Our starting design is an 83-residue minibinder, and it lies with two helices against a NUDIX domain-containing protein from Eubacteriales. The structures and binding effects we will discuss may look plausible, but all are computed, and none has been measured.

Here is the target: MEPNIPSPVCRKDGVEIHAAVPKDITEAFSVIAVRENGAWLLVRHSARKTWELPGGHREPDETPLEAACRELYEETGALRFRLCACGCYSVTQGGQTSWGALFLAEAITRGPLPESEIAQVRAFAALPSALTYPTIQPVLHACAEKYLRGGALENAPLFRAPVRKGERP

And here is the starting binder: MSEKEKYMAKQLEIFFRDMNYLQMFMMEILYILERLAMSLGIPDSEEFKAKMKKLMKKFSEAMKVLDEIYEFLEKEYKKEFGK

The binder's first helix follows the target's C-terminal stretch. Along that helix, F16, Q23, M24 and M27 cover target residues P157 to V163, and the two methionines also reach target L65. Binder N20, Q23 and Y21 hydrogen-bond to the target backbone at R160, L158 and E167, respectively. From the second helix, M56 and S60 meet target N155 to P157, while D67 and E71 form salt bridges with target arginines.

I will call the best design so far the template. Each mutant is made from it and compared with it, and every edit is to the binder.

We begin with E13Y+M27R, which scores far below the template. No reliable bound structure emerges, so we can only reason from what is taken away. Binder E13 pairs with target R164, and tyrosine has no charge to continue that pairing. M27 sits among target L65, C84, P157 and F159, a greasy setting that probably suits arginine poorly. Either edit could be responsible.

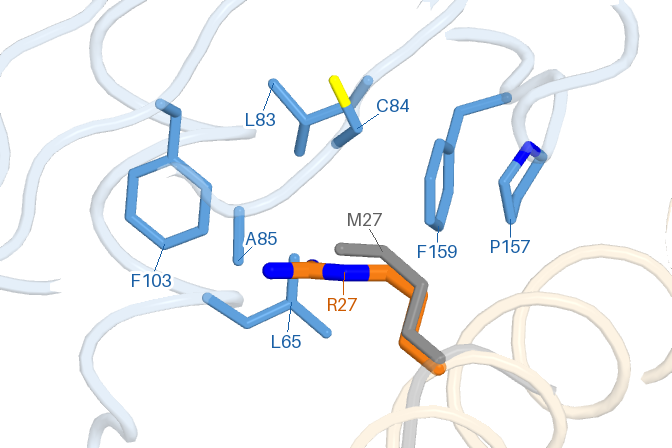
M27R is laid onto the earlier design's pose beside target L65, P157 and F159, with the old side chain in gray, the new one in orange and target residues in blue. Dashes in these pictures mark polar contacts in a single prediction; a bond that most other predictions lack is treated as absent in the text.

M27L+Y70H+E71M is predicted to bind more weakly, and its placement is also uncertain. Leucine keeps position 27 hydrophobic but changes its shape. On the second helix, Y70 only grazes target R160, whereas E71 makes a salt bridge to it that methionine cannot. We cannot separate these effects, and the template stays.

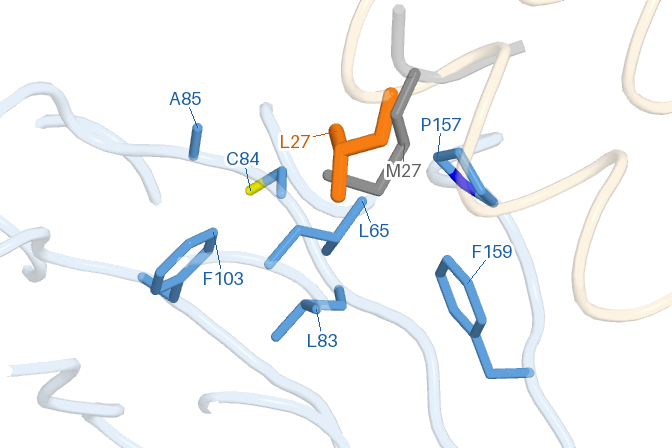
M27L is shown with the surrounding target residues, including L65, L83, P157 and F159.

The next pair, N20G+S60M, is predicted to be very harmful, leaving no dependable binding geometry. Binder N20 rests against target F159 and V163 as well as bonding to the backbone of R160. Glycine gives up that side chain and tends to loosen a helix. Methionine, meanwhile, may be too bulky where the small S60 meets target N155.

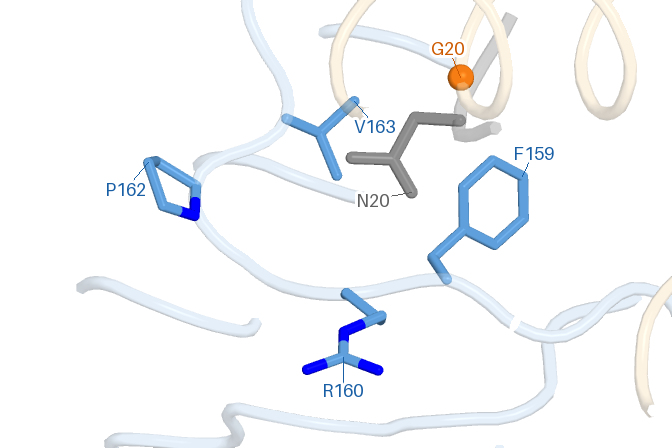
N20G is laid onto the earlier design's pose near target F159, R160, P162 and V163.

With M56Y alone, the design scores far below the template. The flexible methionine lies against target A156 and P157, and with tyrosine there the complex cannot be placed with confidence. My inference is that a large, rigid ring does not fit this close to the target's main chain.

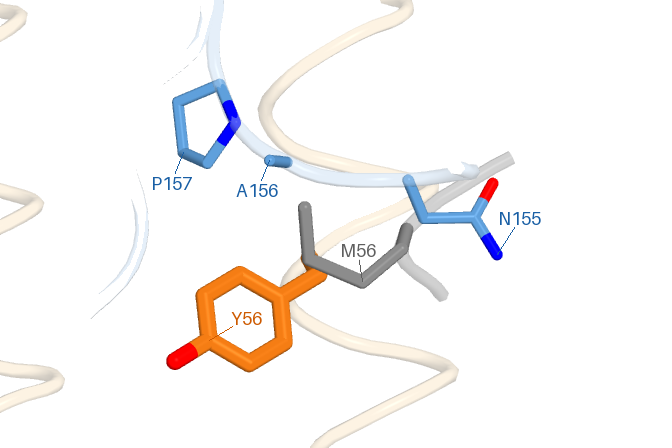
M56Y appears beside target N155, A156 and P157.

For R17M+K57R, the prediction is much weaker binding, again without a trustworthy structure. Both positions are peripheral: binder R17 brushes target E167 and P169, and K57 brushes target N155. Removing a positive charge near a glutamate could cost something, but such light contacts do not explain so large a drop.

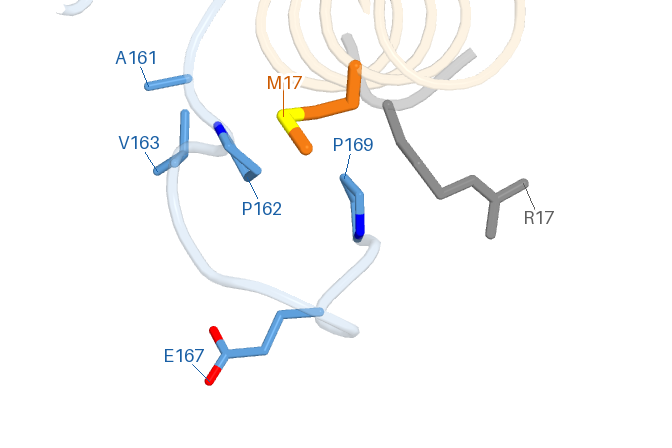
R17M is shown near target V163, E167 and P169.

Now take M38V+S39E, which scores above the template. Neither position has a lasting contact with the target, before or after. Elsewhere, binder N20 gains a hydrogen bond to the backbone of target P162, so the benefit may be indirect, perhaps through how the helices settle. Both edits go into the template.

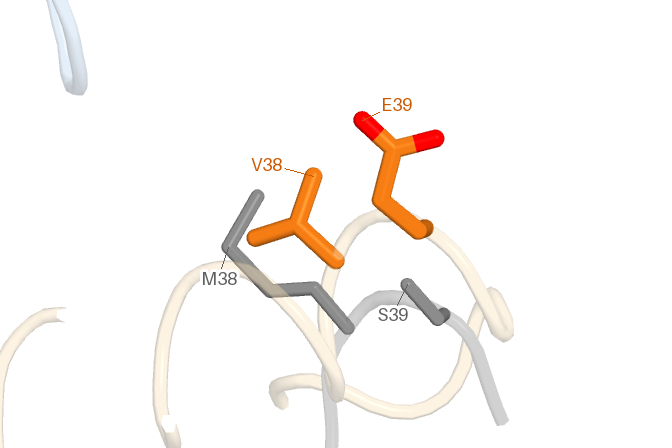
M38V+S39E is shown with no target residue close enough to be drawn.

E34K is predicted to bind more tightly, and we keep it too. The glutamate makes no persistent contact, while the lysine just reaches target A85. That touch hardly accounts for the gain. Reversing the charge may suit this edge of the interface, though the contacts do not establish it.

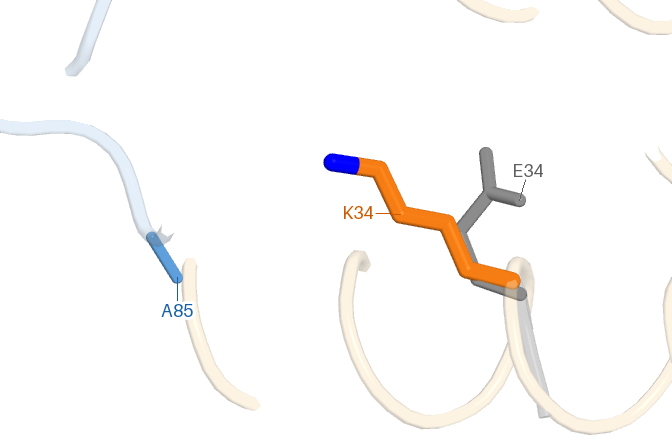
E34K is shown next to target A85.

Y21K+M27I+D67N is predicted to do great harm, and yields no credible placement. Three well-connected residues change at once. Binder Y21 lies along target E167 to P169 and bonds to the backbone there, M27 fills the hydrophobic patch around target L65 and F159, and D67 pairs with target R80 and R160. This mutant cannot tell us which change matters.

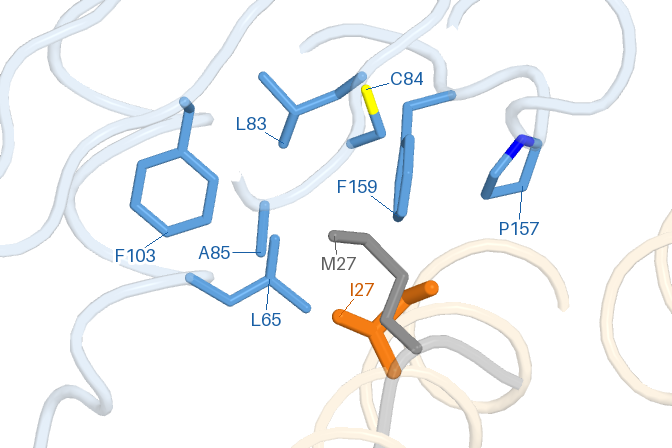
M27I is shown among target L65, L83, A85, P157 and F159.

E28D is predicted to be harmless, scoring about level with the template. Shortening the acid removes a faint contact with target R168, and binder R17 slips away from target E167. Neither contact seems to carry much weight here, and we stay with the glutamate.

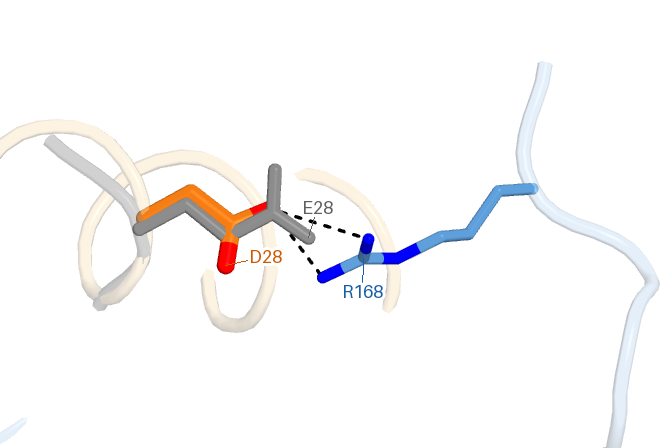
E28D appears alongside target R168.

The combination M27I+Y31Q+E71D scores above the template and replaces it. Isoleucine covers less of the patch than methionine, but holds on to target L65, L83, P157 and F159. Binder Q31 settles against target A85, where the tyrosine had only skimmed target A20. The shorter acid at 71 keeps its salt bridge to target R160 and gives up R80. Binder M26 and F59 also come against target P157, although the bond from N20 to target P162 disappears.

No single edit can claim the gain. We do learn that isoleucine is acceptable at 27, which turns suspicion toward its companions in Y21K+M27I+D67N.

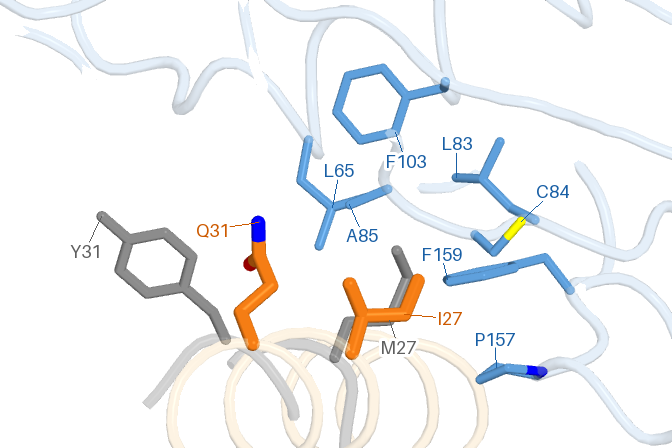
M27I+Y31Q is shown with target L65, L83, A85, P157 and F159.

D18S+N20L comes out far below the template, with no convincing bound arrangement. Binder D18 has no regular contact with the target, so position 20 is the likelier cause. Leucine is close to asparagine in size, but its side chain cannot hydrogen-bond to the backbone of target R160. Together with the glycine mutant, this suggests that the amide matters, although neither edit is tested alone.

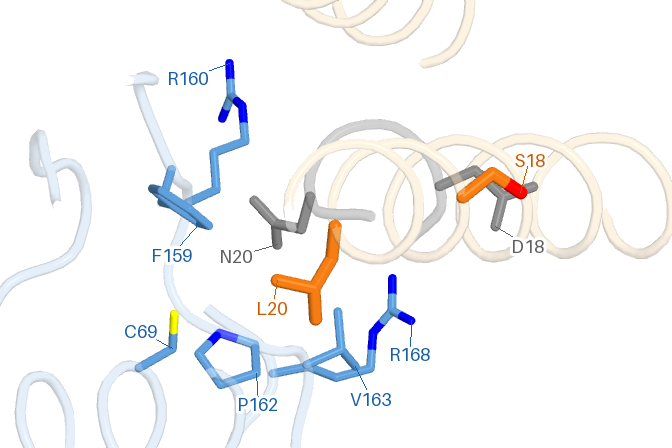
D18S+N20L is shown near target F159, R160, P162 and V163.

Q23A+M56A is predicted to be helpful, and becomes the template. Binder A23 still meets target P157 and F159, despite losing the glutamine's backbone bond to L158. Binder A56 retains only a light touch on target N155. Around them, binder S60 gains a hydrogen bond to the backbone of target A156, and M63 takes up contact with target P157 as M26 and F59 let go. The salt bridge from binder D71 to target R160 is lost too.

Smaller side chains may let the second helix seat itself better against the target. That would fit the result with tyrosine at 56, but the two alanines have to share the credit.

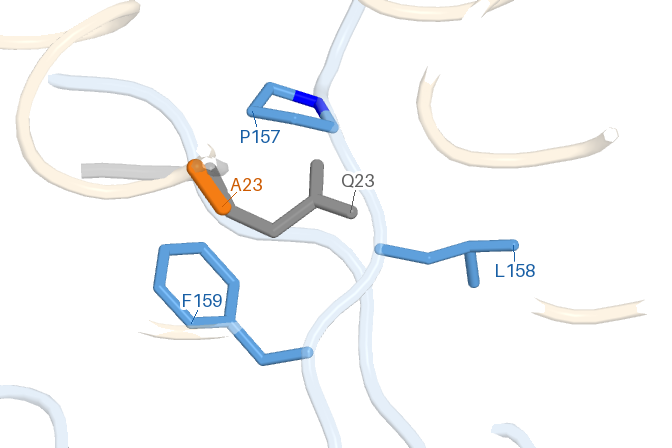
Q23A is shown beside target P157, L158 and F159.

Y21K+L40M is predicted to bind more weakly. Position 40 stays clear of the target with either residue. Binder Y21, however, now bonds to the backbone of target R164 and E167 and lies along E167 to P169, and lysine sustains none of this, even with a glutamate nearby. Binder N20 also loses its packing against target F159 and V163. The tyrosine's ring and hydroxyl appear to help hold this end of the interface together.

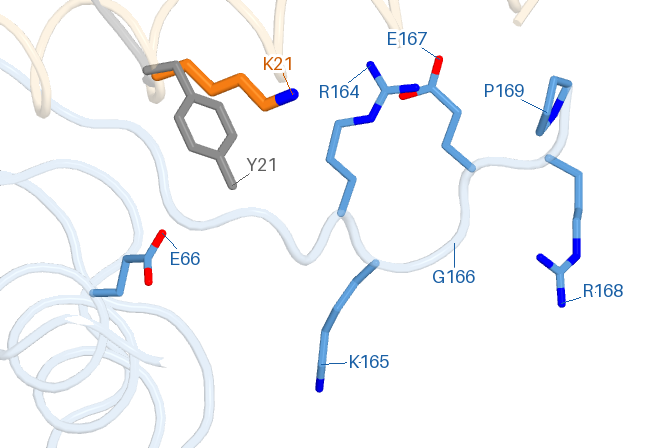
Y21K is shown with the target loop from R164 to P169, along with E66.

Y21K+K49Q+S60K scores far below the template. Lysine at 21 again fails to engage, and position 49 is out of contact throughout. Binder K60 keeps a backbone bond to target E154, but loses the serine's bond to A156 and brings a positive charge close to target R82. The whole binder shifts, and its N20 and M24 come off target V163. The drop exceeds that of Y21K+L40M, plausibly because bulk and charge repulsion at 60 add to the loss of the tyrosine.

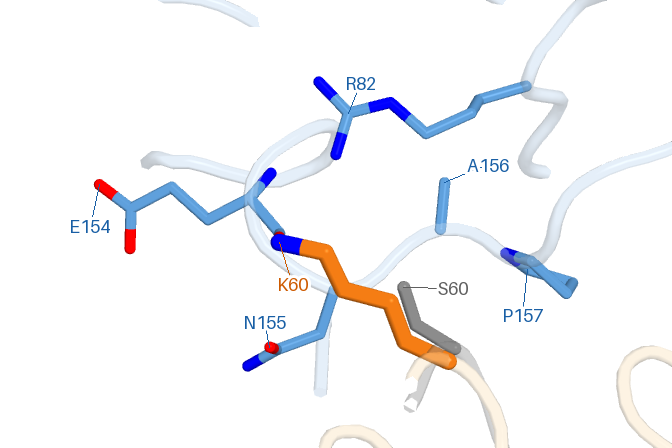
S60K is shown near target R82, E154, N155 and A156.

D67N on its own is predicted to be harmful. Asparagine still touches target L158 and hydrogen-bonds to R160, but the salt bridges to R80 and R160 are gone. Binder D71 resumes its pairing with target R160 without making up the difference. Because the amide is nearly the same shape as the acid, this points to the negative charge as what position 67 supplies.

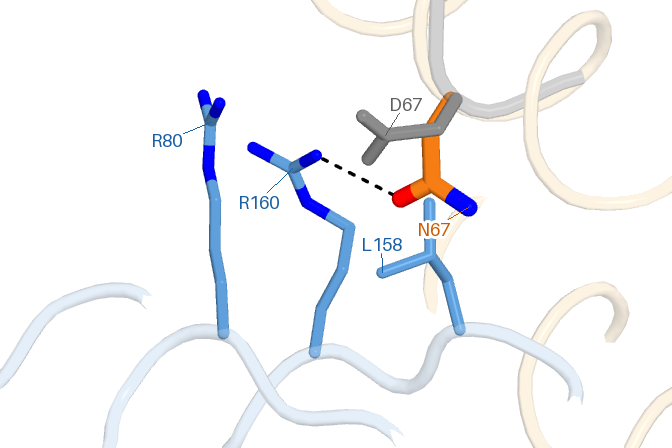
D67N is shown with target R80, L158 and R160.

The best design overall is therefore the template reached with Q23A+M56A, carrying Q23A+M27I+Y31Q+E34K+M38V+S39E+M56A+E71D relative to the start. It scores far above the starting design, and its interface is modelled with confidence. In that model, binder K34 also makes a hydrogen bond to target Y147.

Here is its sequence: MSEKEKYMAKQLEIFFRDMNYLAMFMIEILQILKRLAVELGIPDSEEFKAKMKKLAKKFSEAMKVLDEIYDFLEKEYKKEFGK

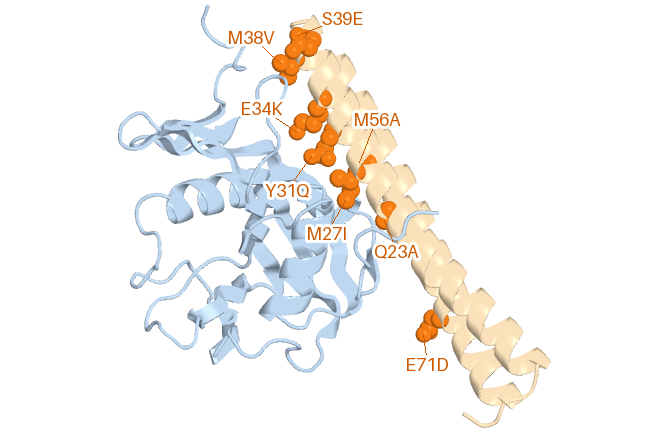
The whole final complex has the target in pale blue and the binder in pale orange, with side chains that differ from the start as orange spheres.

So what does this target want? The predictions favor a hydrophobic center, with binder M24 and I27 covering target L65 and F159, and F16 lying against target R160 and A161. They favor side chains that bond to the target's exposed backbone: asparagine at binder position 20, tyrosine at 21 and serine at 60. They also favor an acid at 67, facing target R80 and R160, and a lysine at 34. Alanines at 23 and 56, near target P157, do well as a pair.

The clearest things to avoid are a bulky ring at 56 and a neutral amide at 67, since each is tested alone. Combined edits also argue against lysine at 21, long or positive side chains at 60, arginine at 27, and giving up the asparagine at 20.